Scientist: The target is the bacterial RsbT antagonist protein RsbS: MDRIPILRMGEFLLVTIQVDMQDQMALRLQDDLTSKIEKTGAKGVLIDISALEMVDSFIGRMIANISGMSRILDAQTVVVGMQPAVAITLVELGLSLPGVKMALDVERGMNYLRSLYAEDAPDADAEPDDDEPAPGNRGPSTGKGSGHAGSEQW

The starting nanobody is: AVQLQASGGGFVQPGGSLRLSCAASGFTLPVFLYGWFRQAPGKEREFVSAILTSSGSTYYADSVKGRFTISRDNSKNTVYLQMNSLRAEDTATYYCAAIAYDERLLEFFNYWGQGTQVTVSS

Predicted complex (target, then binder):
Amino acid sequence: MDRIPILRMGEFLLVTIQVDMQDQMALRLQDDLTSKIEKTGAKGVLIDISALEMVDSFIGRMIANISGMSRILDAQTVVVGMQPAVAITLVELGLSLPGVKMALDVERGMNYLRSLYAEDAPDADAEPDDDEPAPGNRGPSTGKGSGHAGSEQW
Amino acid sequence: AVQLQASGGGFVQPGGSLRLSCAASGFTLPVFLYGWFRQAPGKEREFVSAILTSSGSTYYADSVKGRFTISRDNSKNTVYLQMNSLRAEDTATYYCAAIAYDERLLEFFNYWGQGTQVTVSS
């Protein structure tokens, strides 16, 4: 039966949510995504919802579940492309997406994910930050990565 | 502190009109949209209307289209809901809400005002 494609982009995965996704497809997506993260060691997941014009409680819970499962597997989730009508519906349903990052588009979401892994190890040049916590315990760190996203030193 | 103060509720007969106001203050983040929601006793909260701050685009629940009009006065940071042709089923507590966006955190934040009661009864 139909499956939602999961595209690999270096160390990240991209999933696009279609407007007519059924419950069965969403459950398979959760399983497929979990397997893909485990097999590839993906560090981040982008969920593109720009095609959604309407959302119900099932889709909202699916996004939250995917984010939660990815976090357990040490992968960060970013949702991109949320339309205003979808945001309104999430508020109406009382659905909060705590810890789910939101970016305007794929490019911004990818830049965020790359910035996290460009600082995988604490940076010793953070010594001048007497008024900041240790670099390894905060959310996204800024700055340009010296390598490209998803790249690994062999 | 963020405040959303809703007012203008009251008692009205069917077919009548009311205008709700929501005064917004204290936001340090850009507001993405303002909205009106309502909740009748024993029922789930439901969407009524919303307005986008960037474009002025408006959204309405099907049950109120053609009868209610949302508008915004940017100079006063006030959102209005003009309710015409009121029906008994419009009886509810009406809440003003805002969604703000923090582009540094990549997160949306929801804010709710206190409710104002609208009662439509013959």

Colleague: Every structure and binding effect here is computed, not measured.

Scientist: Before I order p.Phe32Glu + p.Tyr59Phe, numbered sequentially along the nanobody, does the pair hurt binding?

Colleague: Yes, predicted binding suffers. Phe32 in CDR1 and Tyr59 in CDR2 both rest on the target's Pro84, and Tyr59 also reaches its Ile88. The variant cannot be placed reliably. A charge may suit this nonpolar patch poorly, but neither edit is tested alone.

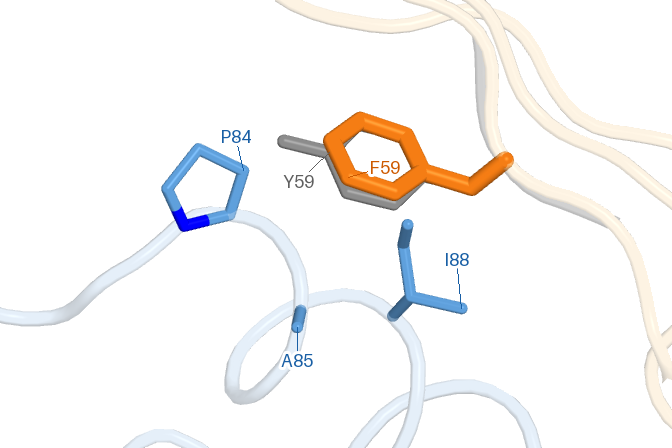
The p.Tyr59Phe edit overlaid on the earlier pose, with the old side chain gray, the new orange, and target Pro84, Ala85 and Ile88 blue. The close-ups each come from a single predicted structure, whose polar contacts are dashed; the discussion ignores those that don't recur across predictions.

Scientist: Does p.Tyr101Val cost us anything?

Colleague: Yes, modelled binding drops. Tyr101 in CDR3 lies against target Met102 and hydrogen-bonds to its backbone. Valine gives no dependable pose, probably because it lacks both the reach and the hydroxyl.

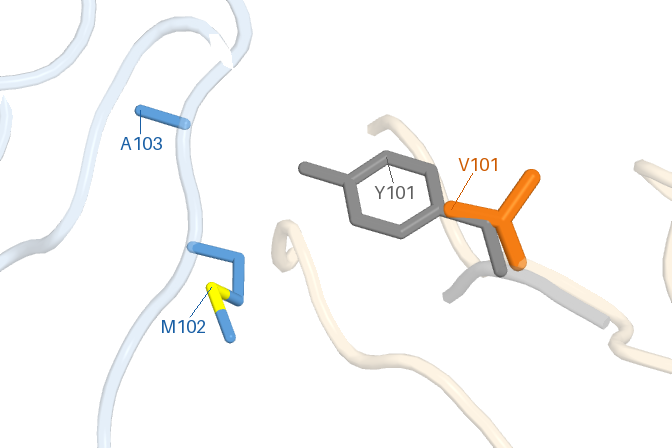
The p.Tyr101Val edit on the earlier pose, with target Met102 and Ala103.

Scientist: Is p.Leu105Asn + p.Asn110Leu a gain-of-affinity pair?

Colleague: Yes, predicted affinity improves, making this the baseline. Binder position 105 keeps its backbone hydrogen bond to target Lys101, while Leu110 settles against target Val91, which asparagine only grazes. The pose shifts, bringing binder Leu106 onto target Ala103 and binder Phe108 onto target Met82. Leucine against valine is a plausible hydrophobic gain, though either edit could contribute.

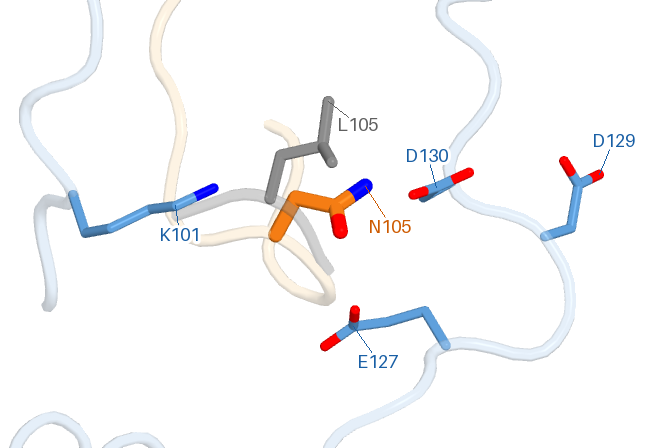
The p.Leu105Asn edit, old binder overlaid on the new pose, with target Lys101, Glu127, Asp129 and Asp130.

Scientist: What verdict would you give p.Leu106Ser?

Colleague: Very unfavourable; computed binding falls sharply. Leu106 nestles among the target's Lys101, Met102, Ala103 and Tyr112, pairing backbones with Met102. Small, polar serine presumably cannot fill that space, and its pose is uncertain.

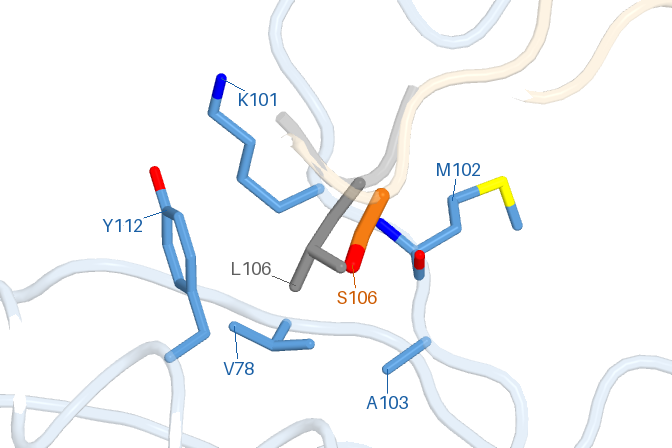
The p.Leu106Ser edit on the earlier pose, with target Lys101, Met102, Ala103 and Tyr112.

Scientist: Can p.Phe108Ile out-bind the baseline?

Colleague: No, it is predicted to fall far short. Phe108 lies against target Met82 and Met102, and no trustworthy pose emerges with isoleucine. Being hydrophobic is apparently not enough; branching beside the backbone may fit badly.

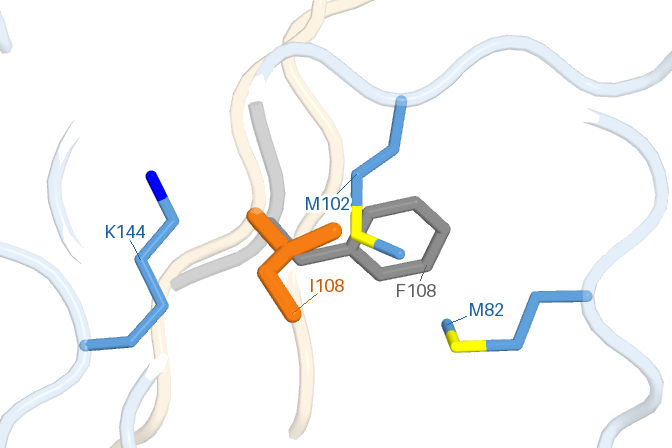
The p.Phe108Ile edit on the earlier pose, with target Met82 and Met102.

Scientist: Classify p.Leu33Asp: enhancing, neutral or detrimental?

Colleague: Strongly detrimental to predicted affinity. Leu33 in CDR1 covers Ile88 on a target helix. The variant has no reliable placement, plausibly because burying a carboxylate against isoleucine strips away its water without offering a partner.

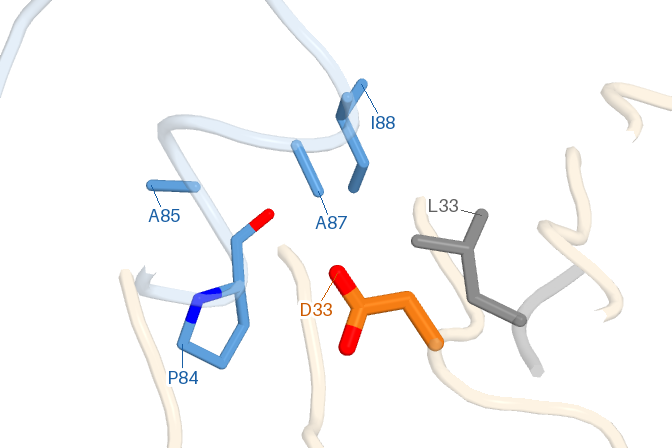
The p.Leu33Asp edit with target Pro84, Ala87 and Ile88.

Scientist: Before p.Asn105Asp goes on the order sheet, does it hurt?

Colleague: Yes, binding is expected to suffer. Asn105 bonds to target Lys101 through its backbone, which aspartate could also do, yet the pose becomes uncertain. That contact doesn't explain the loss, though nearby acidic target residues might repel the new charge.

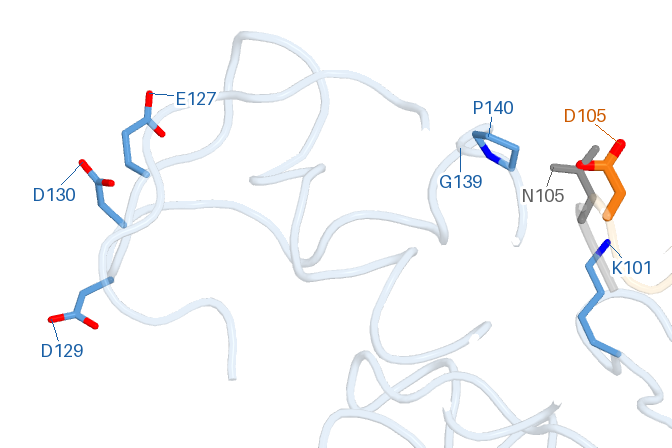
The p.Asn105Asp edit with target Lys101, Glu127, Asp129 and Asp130.

Scientist: Does p.Thr53Gly cost us any binding?

Colleague: No, it brings a large predicted gain and joins the baseline. Neither residue at this CDR2 position touches the target consistently, so contacts don't explain it. The pose shifts; perhaps glycine's backbone freedom lets the loop sit better.

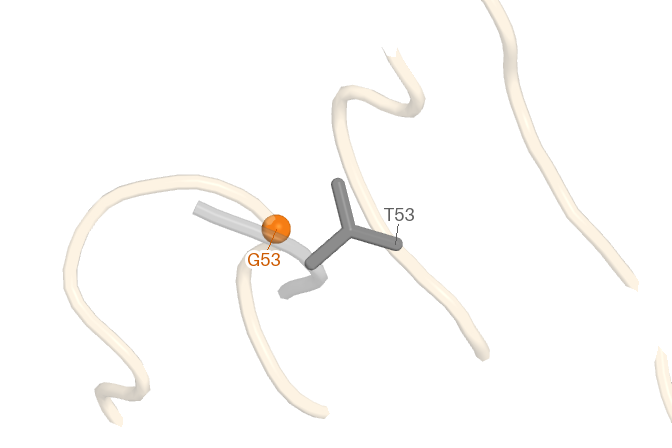
The p.Thr53Gly edit, with no target residue close enough to draw.

Scientist: Does p.Leu106Asp + p.Phe109Leu raise affinity?

Colleague: No, it reduces modelled affinity. Asp106 keeps the backbone pairing with target Met102, but packs only against the target's Tyr112. Binder position 109 makes no lasting contact either way. As the pose shifts, binder Tyr101 moves its hydrogen bond to target Leu104, and binder Glu107 loses its salt bridge to target Lys101. Lost leucine packing is a likely cause, though not isolated here.

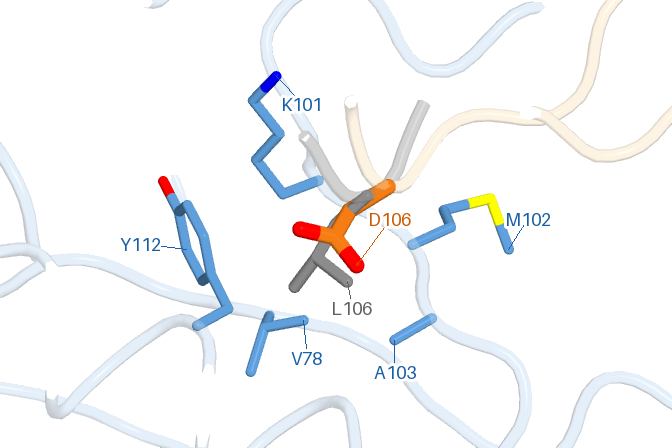
The p.Leu106Asp edit with target Lys101, Met102, Ala103 and Tyr112.

Scientist: What is your verdict on p.Glu107His + p.Leu110Glu?

Colleague: Unfavourable; predicted binding goes down. His107 gives up the salt bridge to target Lys101 and only brushes the neighbouring Met102. Glu110 still meets target Val91, but sets a charge beside a nonpolar side chain. Either edit could be responsible.

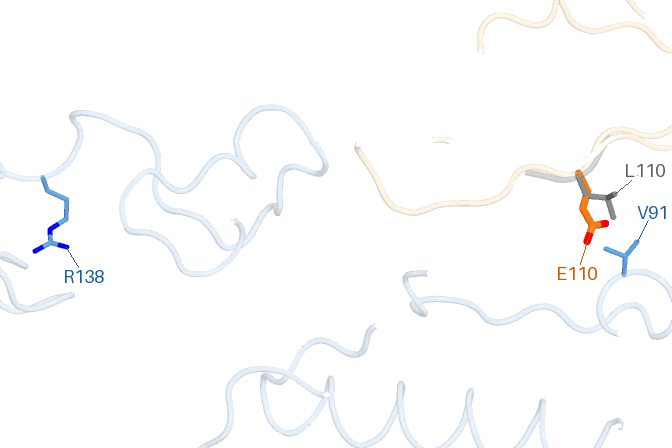
The p.Leu110Glu edit with target Val91 and Arg138.

Scientist: Can p.Phe32Val + p.Glu107Leu beat the baseline?

Colleague: No, its computed binding falls far short. Val32 still touches target Pro84, while Leu107 trades the salt bridge for packing against target Lys101, Met102 and Tyr112. In the shifted pose, framework Phe37 loses its contact with target Glu92, and framework Phe47 its backbone hydrogen bond there. The new packing apparently cannot compensate, but the two edits' effects are inseparable.

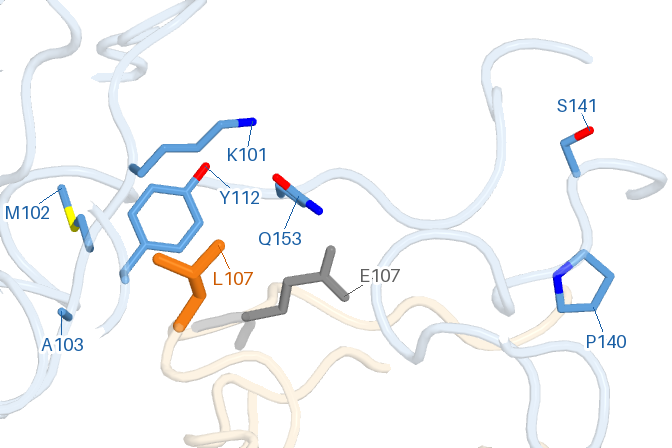
The p.Glu107Leu edit with target Lys101, Met102 and Tyr112.

Scientist: Is p.Arg104Met enhancing, neutral or detrimental?

Colleague: About neutral for predicted affinity, so the baseline stays. Both side chains merely skim target Tyr112, which may be why the swap matters little. Elsewhere, binder Leu110 gains contact with target Glu152, while binder Leu33 leaves target Ile88.

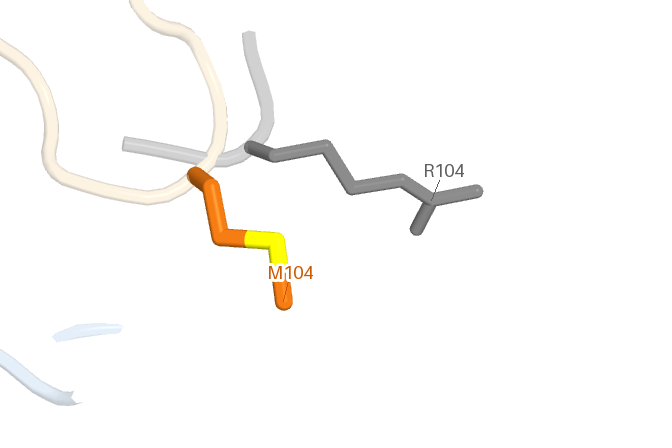
The p.Arg104Met edit, with no target residue near enough to draw.

Scientist: Before I order p.Leu106Asn, does it hurt binding?

Colleague: Yes, modelled binding suffers. Asn106 keeps the backbone pairing with target Met102 and adds a hydrogen bond to that backbone, but no longer packs against Met102 or Ala103. Binder Leu33 also slips off target Ile88. As with serine and aspartate, a polar group seems a poor substitute for leucine's nonpolar bulk.

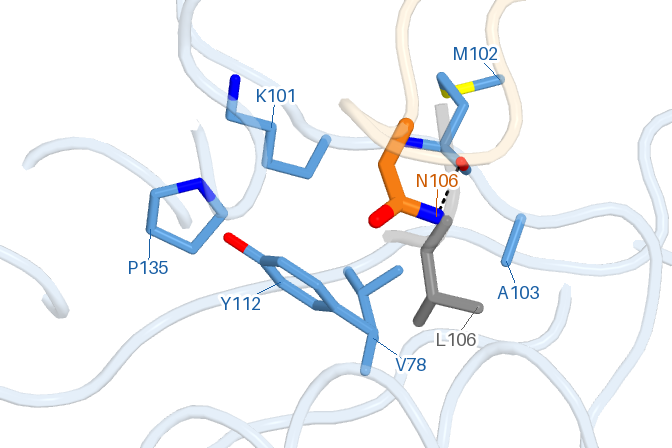
The p.Leu106Asn edit with target Lys101, Met102, Ala103 and Tyr112.

Scientist: Does p.Phe108Met cost us anything?

Colleague: No, it gains predicted binding and is carried forward. Met108 leaves the target's Met82, keeps its Met102, and meets its terminal Trp154 through both packing and a backbone hydrogen bond. Binder Tyr101 also regains packing against target Met102. Flexible, unbranched methionine may adapt to this space in a way isoleucine cannot.

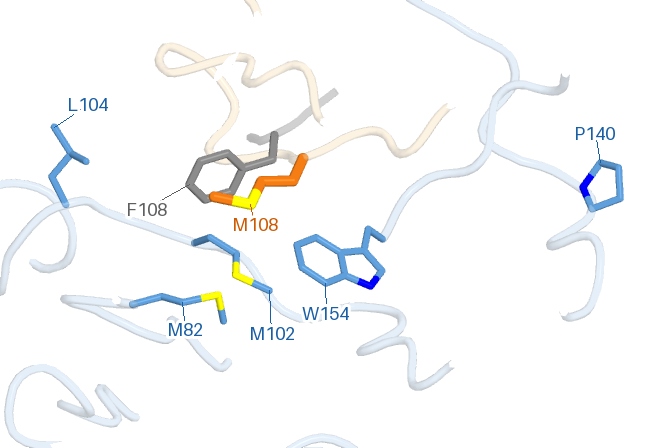
The p.Phe108Met edit with target Met82, Met102 and Trp154.

Scientist: Is p.Tyr59His + p.Tyr111Trp a gain-of-affinity pair?

Colleague: No, it greatly reduces predicted affinity, and the nanobody adopts a different pose. His59 holds on to target Pro84 but loses Ile88, while Trp111 lacks tyrosine's contact with target Ser151. Histidine may cover the nonpolar helix poorly, or tryptophan may be too bulky; this trial cannot say which.

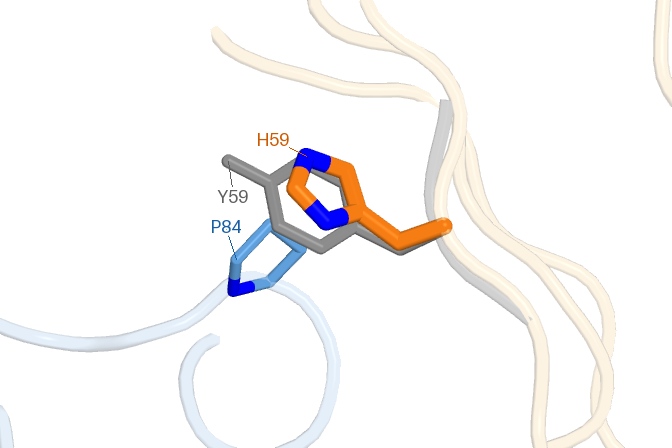
The p.Tyr59His edit, old binder overlaid on the new pose, with target Pro84.

Scientist: What verdict does p.Ser55Gly + p.Asn105Pro get?

Colleague: Very unfavourable; expected binding drops steeply. Binder position 55 has no stable contact before or after. Pro105 loses the backbone hydrogen bond to target Lys101 and only grazes target Tyr112. Binder Tyr101 also lets go of target Met102, and binder Leu106 of target Lys101. Proline's rigid ring may distort CDR3, although the glycine could contribute.

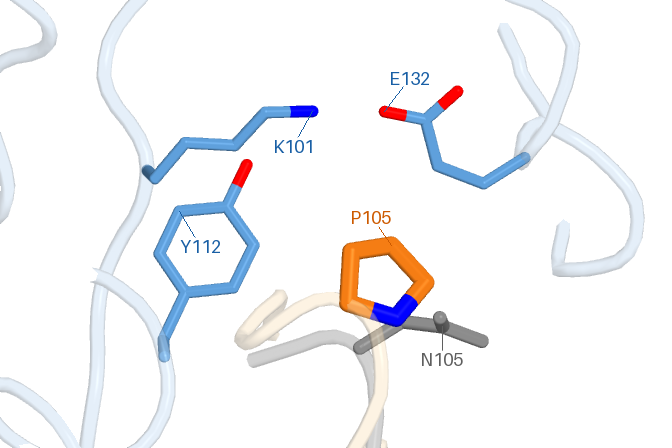
The p.Asn105Pro edit with target Lys101 and Tyr112.

Scientist: Can p.Tyr101Phe out-bind the baseline?

Colleague: No, the prediction puts it far behind. The ring still lies against target Met102, but the hydrogen bond to that residue's backbone disappears and the pose shifts. Since only the hydroxyl is removed, that bond looks like an important anchor.

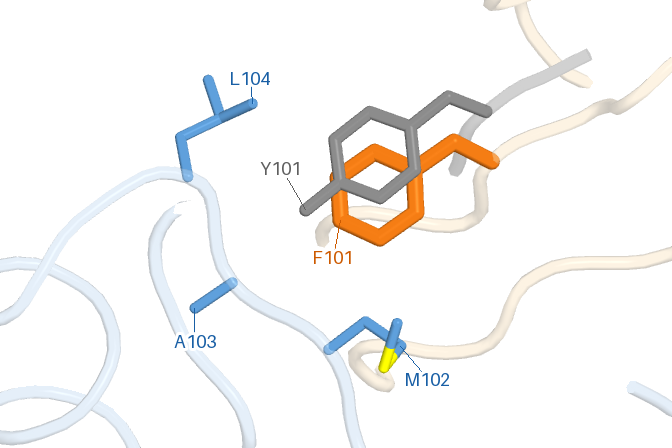
The p.Tyr101Phe edit with target Met102, Ala103 and Leu104.

Scientist: Classify p.Glu103Asp + p.Met108Phe: enhancing, neutral or detrimental?

Colleague: Detrimental to computed affinity. Asp103 preserves the salt bridge to target Arg108. The binder's Phe108 keeps methionine's contacts and adds target Met82, but binder Leu33 and Tyr101 lose their packing on target Ile88 and Met102, respectively. This fits the earlier preference for methionine, though the shorter acid may also matter.

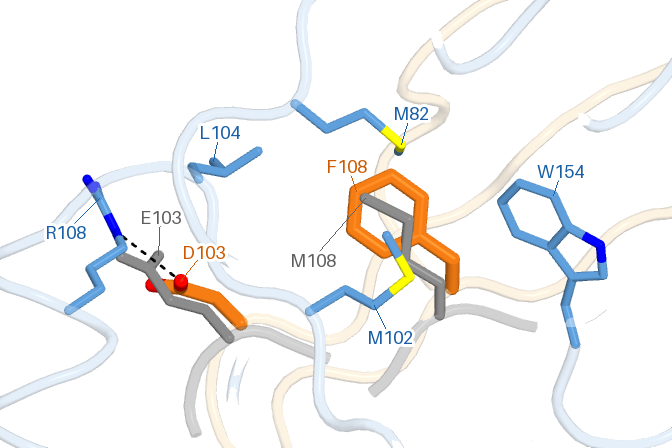
The p.Glu103Asp + p.Met108Phe edits with target Met82, Met102, Arg108 and Trp154.

Scientist: Which design ranks best overall?

Colleague: The one carrying p.Thr53Gly + p.Leu105Asn + p.Phe108Met + p.Asn110Leu. It has a confidently modelled interface and is predicted to bind far better than the start: AVQLQASGGGFVQPGGSLRLSCAASGFTLPVFLYGWFRQAPGKEREFVSAILGSSGSTYYADSVKGRFTISRDNSKNTVYLQMNSLRAEDTATYYCAAIAYDERNLEMFLYWGQGTQVTVSS

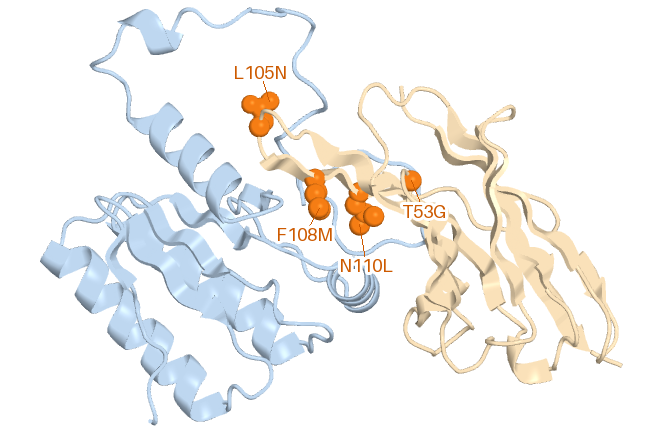
The final complex, target pale blue and binder pale orange, with side chains that differ from the start as orange spheres.

Scientist: So what does this target want from a binder?

Colleague: The predictions favour nonpolar cover for the target's helical Pro84, Ile88 and Val91, supplied by binder residues including Phe32, Leu33, Tyr59 and Leu110, with Phe37, Phe47 and Trp112 from the framework.

Around the target's Lys101 and Met102 strand, they favour a CDR3 with tyrosine's hydroxyl at 101, neutral asparagine at 105, leucine's bulk at 106 and flexible methionine at 108. Acids at binder positions 103 and 107 pair with target Arg108 and Lys101. Away from the contacts, glycine is preferred to threonine at binder position 53.

They argue against charges facing the nonpolar helix surface and, within CDR3, against polar residues at 106, isoleucine at 108, and aspartate or probably proline at 105. Extra packing is not favoured when it comes at the expense of the binder's Tyr101 hydrogen bond to target Met102 or its Glu107 salt bridge.